# Mutating a minibinder against an Nmd3 N-terminal domain-containing protein

Target, an Nmd3 N-terminal domain-containing protein: MTGPKHNEYFEGILQLRNPSNKLIDTAIKEIEKKEDANIAKVKKVANGVDIYISSQRFLRTLGNKLQSQFGGQLITSTKLHTKHRLTSRELYRVNVLFRLPNFKKGDVITYRGDKIKIIAMHKNVLAKDVKTGKKLHLNFKDIK

Starting 74-residue binder: NGLPPMSPEQERLYEIALEEARRIRRENPDAPMQEVYLMAKDYAFRVGKKLGLEHVLSRYVLLRVNIALGEDDE

Computed backbone of the complex, before any changes:
Amino acid sequence: MTGPKHNEYFEGILQLRNPSNKLIDTAIKEIEKKEDANIAKVKKVANGVDIYISSQRFLRTLGNKLQSQFGGQLITSTKLHTKHRLTSRELYRVNVLFRLPNFKKGDVITYRGDKIKIIAMHKNVLAKDVKTGKKLHLNFKDIK
Amino acid sequence: NGLPPMSPEQERLYEIALEEARRIRRENPDAPMQEVYLMAKDYAFRVGKKLGLEHVLSRYVLLRVNIALGEDDE
Repeated sequence: MTGPKHNEYFEGILQLRNPSNKLIDTAIKEIEKKEDANIAKVKKVANGVDIYISSQRFLRTLGNKLQSQFGGQLITSTKLHTKHRLTSRELYRVNVLFRLPNFKKGDVITYRGDKIKIIAMHKNVLAKDVKTGKKLHLNFKDIK
Repeated sequence: NGLPPMSPEQERLYEIALEEARRIRRENPDAPMQEVYLMAKDYAFRVGKKLGLEHVLSRYVLLRVNIALGEDDE
């Protein structure tokens, strides 16, 4: 479950942005339930928190689960971190960024000059044009 | 900052947990930080239970303790 703080091993970072109390509680609860994943450290950043996690496989699964449950922007990257000098084994680091939007289900927001009502959100946003009733399927990155 | 604010009751338990974690580190300088954190978490749950505030010691509050301990190392 735990390792030394000063020499803590990690394989990835869960980057939560614009988080709610509920998002943070849920993320940590899921990490605590996973016996072979540990929090190596936690670091506060300007608009959220970075949680350093020992298991990159779990981190990818967690990112998808948070997106499914809360709705929001999920960005995953994988980078070759280093090679072990003596074994030549490759060490990879995964960064999973999950950003909560500034809107929630039921909100009416402006999109390209039109008022739209947020119906549902998970990976994408389902919305309805208030005037026409037309349904829209939007990516989080496209909504300002 | 970009983190949700803590309530006064959350702040109270946060401070209790953090002070205990710092005490444990002073007495056990070689202990891994995660073990120190877990011991402080357990202590804070026991104190919270005595105060009728165990529901206030959320995972978010404990994460804030973890952040502060990491900052102590910097």

The target site combines a hydrophobic patch (helical I24 and I28, strand residues V42 and V49) with a polar rim including N21, D25, E32 and K44. The binder covers the patch with helix 3, rests its N-terminal loop alongside, and reaches target E32 from helix 2.

All structures and outcomes here are computed predictions, and real binding may differ. Each variant mutates the incumbent, the best binder so far.

## L3V+P4L+M33W+K41E

Q: Loop residues L3 and P4 touch target K44/G48 and S20/N21, respectively. In helix 2, M33 has no stable partner and K41 salt-bridges target E32. Will these mutations strengthen engagement?

A: No, predicted engagement is far weaker, with no reliable pose. K41E may repel target E32, though its effect is not isolated.

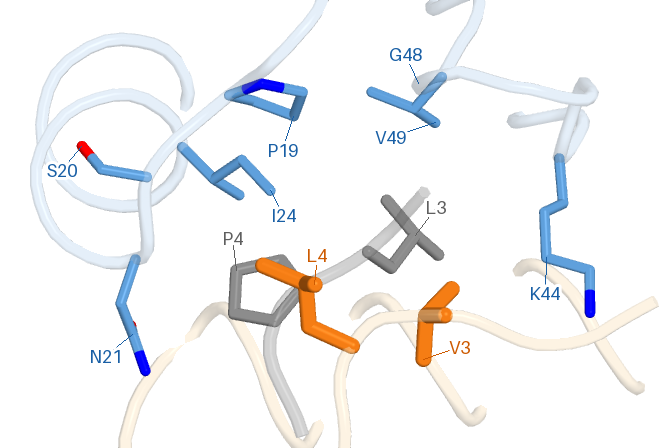
P4L and L3V overlaid on the earlier pose near target S20, N21 and K44, with old side chains gray, new ones orange and target residues blue. Dashes in these pictures mark polar contacts in a single prediction; the discussion ignores those that don't recur across predictions.

## L3I+E35Q+I67T

Q: L3 and helix 3's I67 both meet target K44, I67 also meets target V42, and helix 2's E35 grazes target T2. What happens to engagement?

A: It is predicted to weaken, and the pose is uncertain. Polar threonine may suit the hydrophobic strand surface poorly.

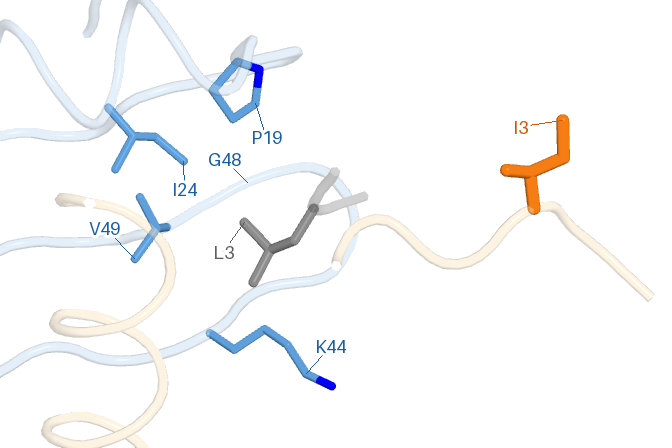
L3I overlaid on the earlier pose near target K44, G48 and V49.

## R25E+K41L+L63V

Q: Helix 1's R25 has no stable partner, K41 pairs with target E32, and L63 touches all four patch residues. Would this variant lose grip?

A: Yes, its modelled grip loosens greatly, leaving no dependable pose. Losing the salt bridge and shortening the central leucine could both contribute.

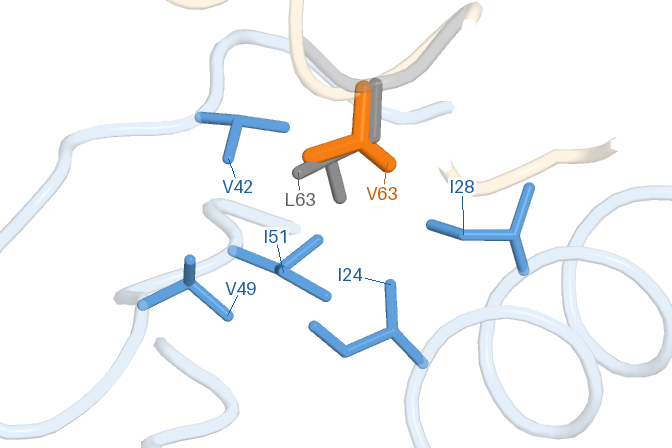
L63V among target I24, I28, V42, V49 and I51.

## Q34M+V36I

Q: Neither Q34 nor V36, both in helix 2, consistently touches the target. Does this variant bind more tightly than the incumbent?

A: Yes, predicted binding is much tighter, and it becomes the incumbent. The pose shifts: M34 lies against target I31, E32 and I39, M33 meets target I39, and Y37 touches target I28 and hydrogen-bonds to target E32. R59 and Y60 lose backbone hydrogen bonds to target D25. Since I36 gains no partner, methionine's new hydrophobic packing is a plausible, unproven explanation.

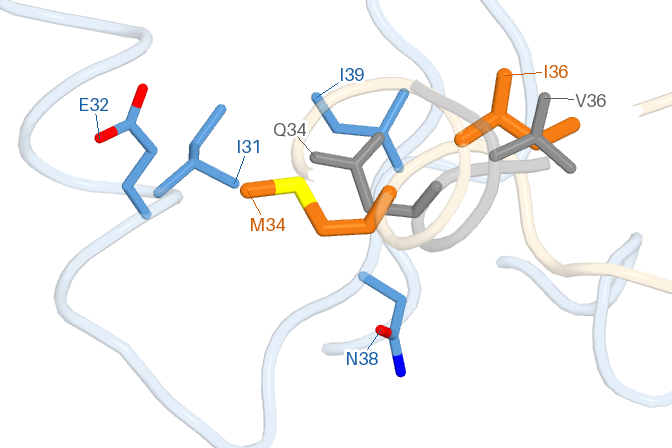
Q34M and V36I near target I31, E32 and I39, with the old binder overlaid on the new pose.

## N1E+K41A+I67V

Q: Terminal N1 brushes target A46/N47, K41 pairs with target E32, and I67 covers target V42/K44/V49. Can this variant out-bind the incumbent?

A: No, it is predicted to fall far short, without a trustworthy pose. Removing a charge pair while trimming hydrophobic bulk may be responsible.

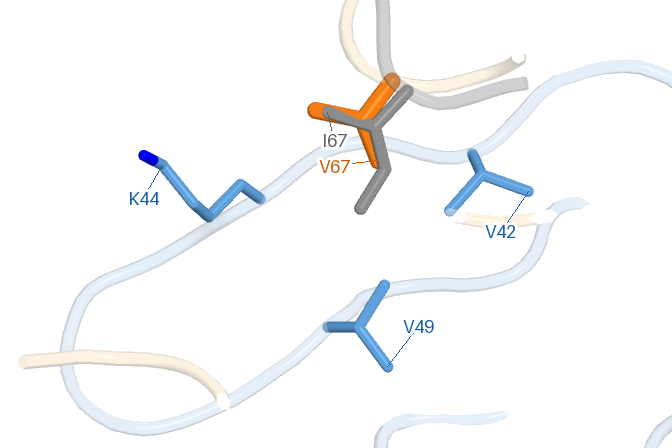
I67V beside target V42, K44 and V49.

## N1Q+L38R

Q: N1 skims target A46/N47, and helix 2's L38 skims target E32. Will these mutations let the binder engage more strongly?

A: No, computed engagement is much weaker. Q1 grazes target N47 and R38 finds no stable partner. R59 regains its backbone bond to target D25, but M33 loses target I39 and M34 loses target I31/E32, suggesting that helix 2 sits less well.

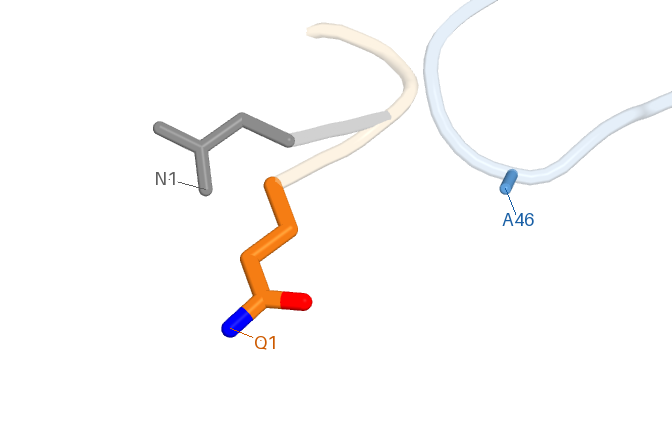
N1Q near target A46.

## L38R+Y43H+E54S

Q: L38 lightly touches target E32, while Y43 in helix 2 and E54 in a loop lack stable contacts. What consequence do you predict?

A: Much stronger engagement is expected, making this the incumbent. R38 only grazes target E32, and H43 and S54 remain unpartnered. Helix 3's V56 gains target N21/K22/D25, although R59 loses packing against target E32 and L63 against target I51. The benefit may be indirect; L38R also appears in the preceding loser, so arginine alone is no clear explanation.

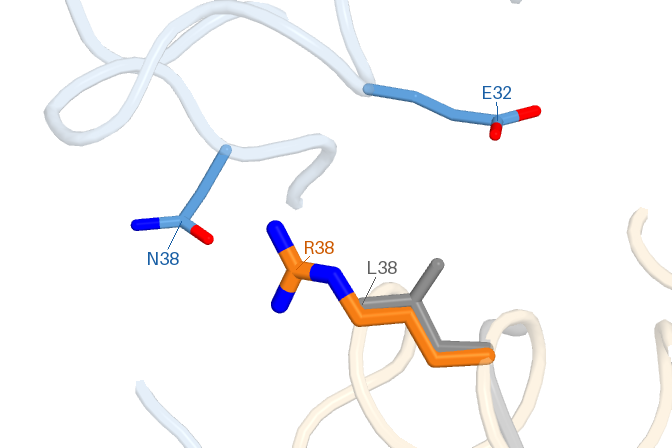
L38R near target E32 and N38.

## L57T+Y60K+L63W

Q: Along helix 3, L57 touches target N21, Y60 target N21/I24, and L63 target I24/V42/V49. Would these mutations loosen the grip?

A: Yes, the predicted grip is far looser, and no convincing pose emerges. Tryptophan may overcrowd the patch, while lysine brings charge beside it.

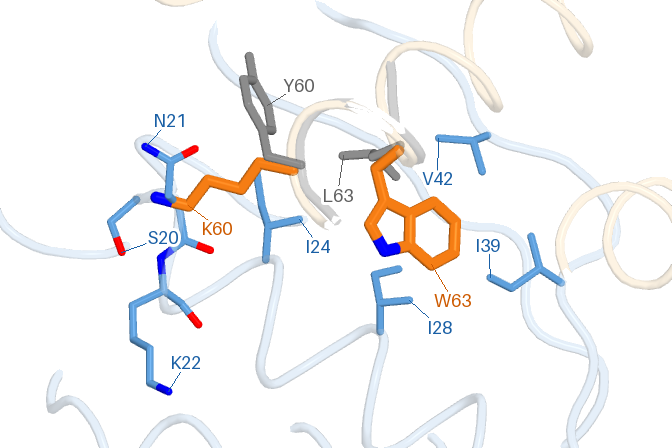
L63W and Y60K overlaid on the earlier pose near target N21, I24, I28 and V42.

## L3D+Q10M+A31L+V56T

Q: L3 rests against target K44/G48/V49 and V56 against target N21/K22/D25. Helix 1's Q10 brushes target N21, and loop residue A31 is unpartnered. Does this variant bind more tightly?

A: No, computed binding is far weaker and the placement unreliable. Aspartate probably cannot replace leucine's nonpolar packing, even near a target lysine, though the other mutations may contribute.

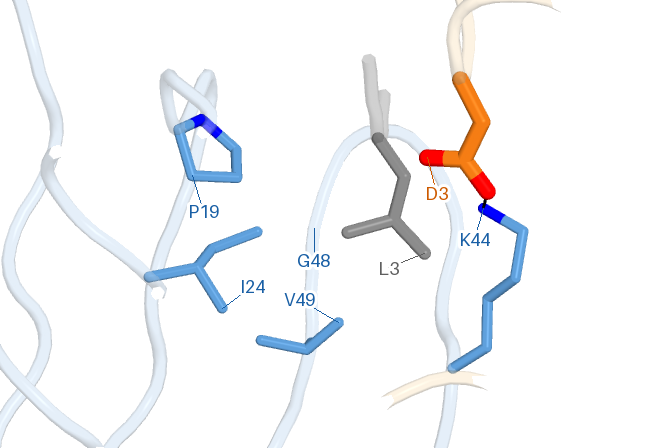
L3D near target K44, G48 and V49.

## P4F+D30R+R64L

Q: P4 touches target P19/S20/N21, loop residue D30 grazes target T2/H6, and helix 3's R64 sits near the like-charged target K44. Can this variant beat the incumbent?

A: No, its predicted binding falls far short. L64 removes the charge conflict and R30 gains a backbone hydrogen bond to target N7, but F4 loses target P19, L3 loses target K44, and V56 loses target N21/K22. The bulky phenylalanine may disturb neighboring packing.

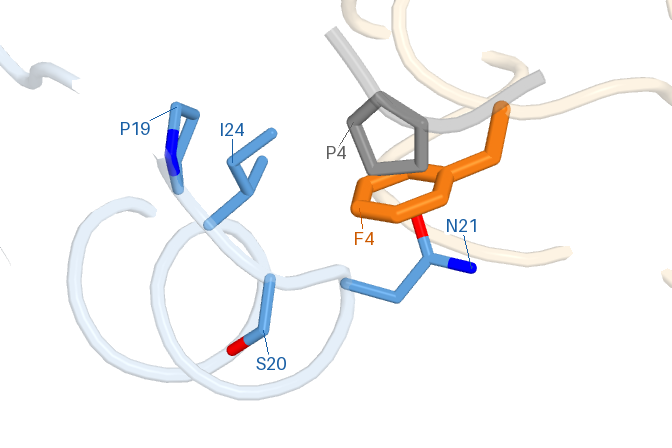
P4F beside target P19, S20, N21 and I24.

## P4V+P32D+I67S

Q: P4 meets target P19/S20/N21, loop residue P32 meets target H6, and I67 meets target V42/K44. Will engagement strengthen?

A: No, it is expected to weaken sharply, with no reliable pose. Replacing two prolines may loosen the loops, and serine offers little hydrophobic surface.

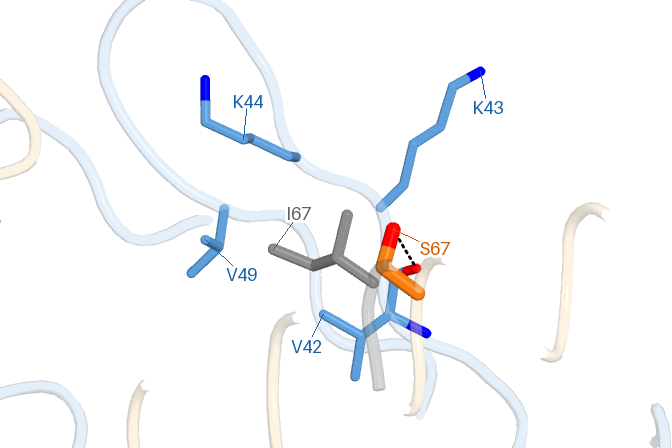
I67S beside target V42, K44 and V49.

## L3V+A31F+K41R+L57K

Q: L3 covers target K44/G48/V49, A31 is unpartnered, K41 pairs with target E32, and L57 touches target N21. How does engagement change?

A: The prediction is weaker engagement. R41 keeps the salt bridge, F31 stays unpartnered, and Q10 gains a hydrogen bond to target N21. Thinner packing may outweigh this: V3 misses target V49, K57 only brushes target N21, and M34 loses target I31.

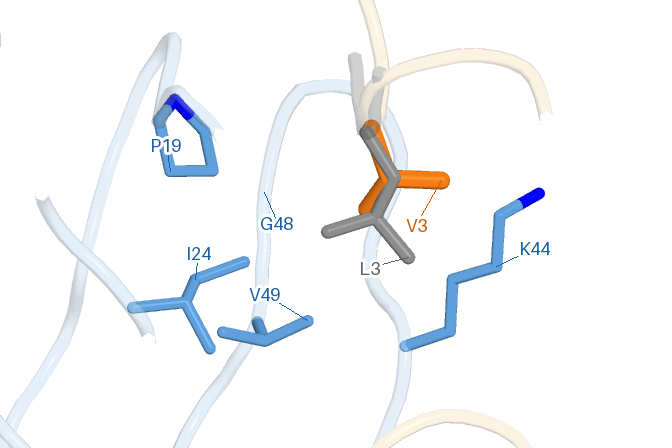
L3V near target K44, G48 and V49.

## P4F+D30S

Q: P4 lies against target P19/S20/N21, and D30 skims target T2/H6. Would this variant lose grip?

A: Yes, its modelled grip loosens. F4 trades target P19 for I24, S30 grazes target N7, and M33 gains target K41. However, L3, M34 and V56 lose target V49, I31 and K22, respectively. Both P4F variants lose packing at L3 and V56, hinting that proline fits better.

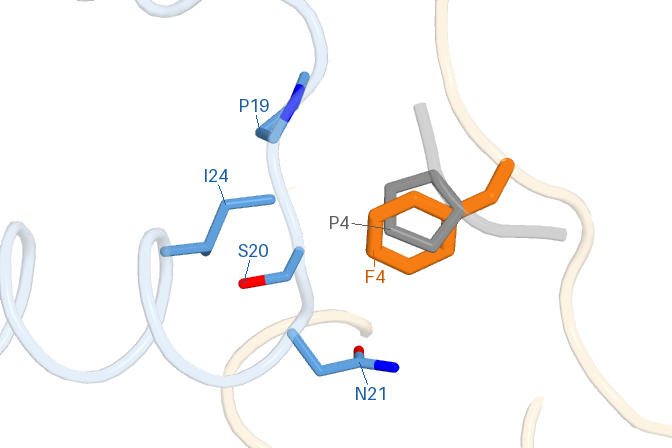
P4F near target P19, S20, N21 and I24.

## Y37V+K41W

Q: From helix 2, Y37 touches target I28 and hydrogen-bonds to target E32, which K41 salt-bridges. Is binding tighter with these replacements?

A: No, predicted binding is much weaker. Neither new residue holds a contact, and the pose shifts. Helix 3 recovers some earlier contacts, but M34 loses target I31/E32/I39. The tyrosine and lysine probably anchor helix 2 together.

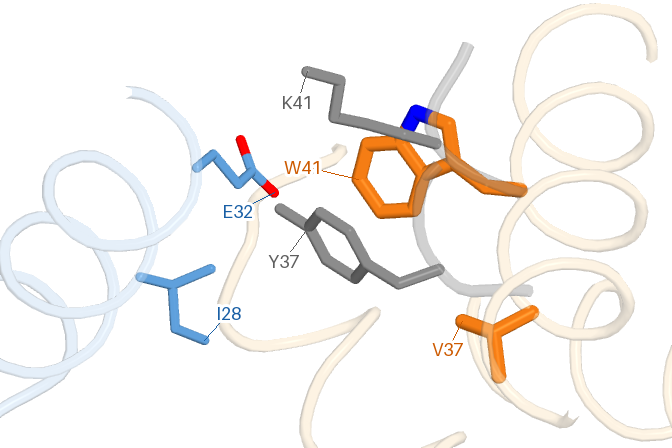
Y37V and K41W near target I28 and E32.

## Y60A+I67V

Q: Y60 contacts target N21/I24, and I67 contacts target V42/K44. Can this variant out-bind the incumbent?

A: No, it falls short in the prediction. A60 retains only target I24, and V67 only target V42. P4 gains target I24, but L3 and V56 shed contacts. Smaller side chains likely cover the site less completely.

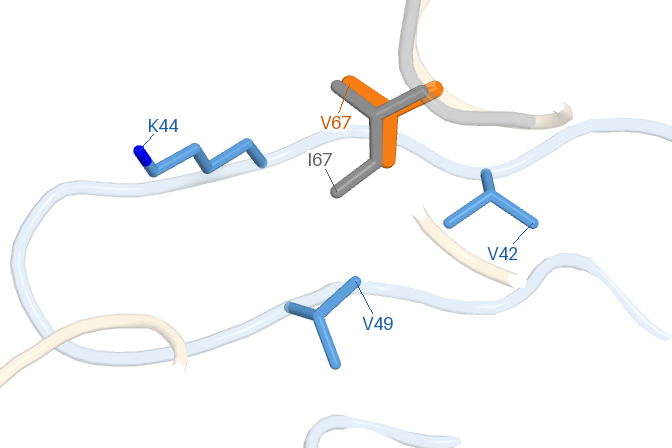
I67V near target V42, K44 and V49.

## N1Q+P32S+E35N+N66M

Q: N1 brushes several target residues including N18, P32 touches target H6, E35 is unpartnered, and helix 3's N66 meets target V42. Will the binder engage more strongly?

A: Yes, modelled engagement is stronger, and this becomes the incumbent. Q1 forms a backbone-to-backbone hydrogen bond with target N18. S32 touches target N7 and hydrogen-bonds to target N38, which N35 grazes. M66 keeps target V42, while Y60 loses target N21. The added hydrogen bonds and a nonpolar partner for valine may all help.

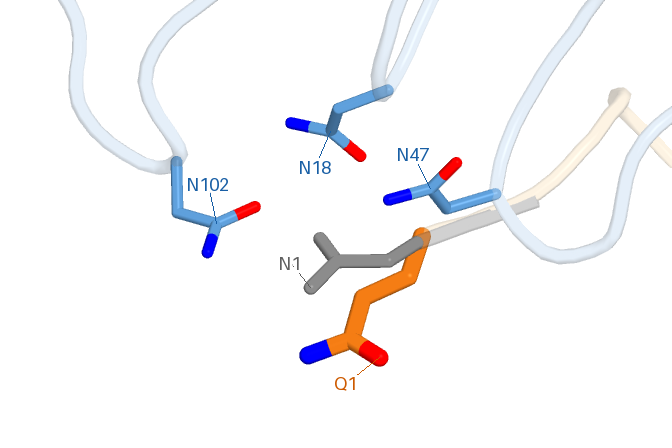
N1Q near target N18, N47 and N102.

## R59K+R64K+I67N

Q: In helix 3, R59 lies along target D25/I28/K29, salt-bridging the aspartate. R64 neighbors target K44, and I67 covers target V42/K44/V49. What follows for engagement?

A: It is expected to weaken. K59 salt-bridges target E32 instead, and K64 retains the charge conflict. N67 keeps target V42 and hydrogen-bonds to the backbone of target K44, while L3 moves from target K44/G48/V49 to P19/S20/N21. The new polar bonds apparently do not repay the lost hydrophobic cover.

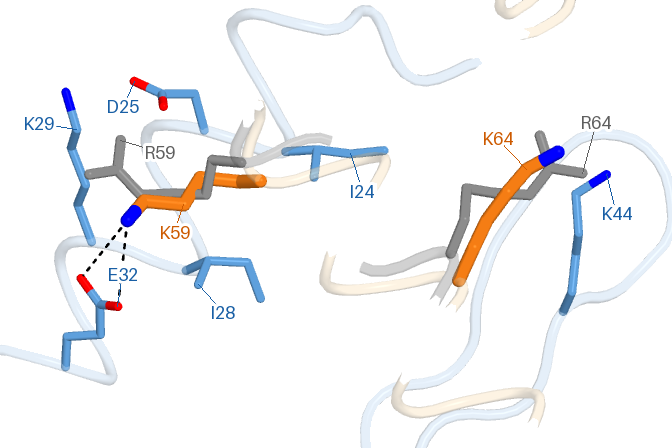
R59K and R64K near target D25, K29, E32 and K44.

## E11Q+M33N+M34L+N35E

Q: Helix 1's E11 is unpartnered, M33 holds target I39 through packing and a backbone hydrogen bond, M34 spans target I31/E32/N38/I39, and N35 skims target N38. Would the grip slacken?

A: Yes, the computed grip loosens. Q11, N33 and E35 lack stable contacts, and L34 keeps only target N38. Despite gains around target P19 and N21, binder S32, Y37 and R38 each lose a contact, suggesting that the methionines help seat helix 2.

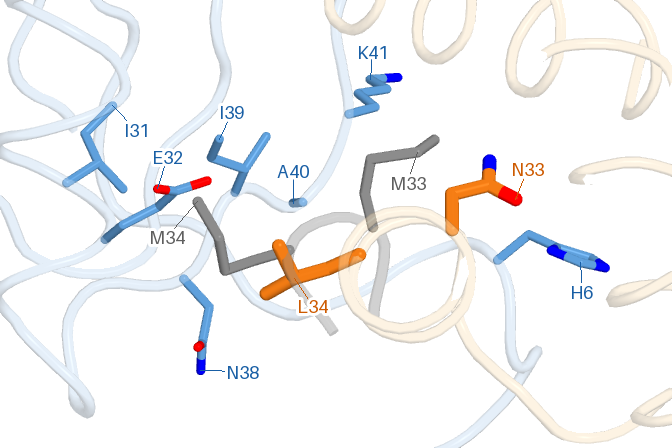
M34L and M33N near target I31, E32, N38 and I39.

## Q34M+V36I+L38R+Y43H+E54S+N1Q+P32S+E35N+N66M

The best design carries these mutations, has a confidently modelled interface, and is predicted to bind far better than the start.

Final binder: QGLPPMSPEQERLYEIALEEARRIRRENPDASMMNIYRMAKDHAFRVGKKLGLSHVLSRYVLLRVMIALGEDDE

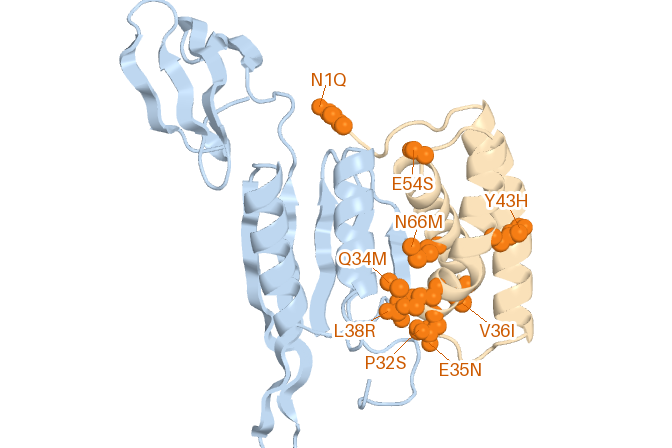
The final complex, with the target pale blue, the binder pale orange and side chains differing from the start as orange spheres.

## What this target wants

The predictions favor hydrophobic cover over target I24, I28, V42 and V49, with binder L63 central and L3, Y60, M66 and I67 around it. Compact P4 and V56 fit beside target N21, while R59 pairs with target D25.

They also favor a second foothold on helix 2: flexible, nonpolar M33 and M34 around target I39, with Y37 donating a hydrogen bond and position 41 offering positive charge to target E32. At the edges, Q1 and S32 add hydrogen bonds to target N18 and N38.

Because mutations come in groups, the warnings are inferences: avoid shortened or polar residues at binder positions 3 and 67, extra bulk at 4, size changes at 63, and removing the partners of target E32. An added contact is seldom favored when established packing is lost with it.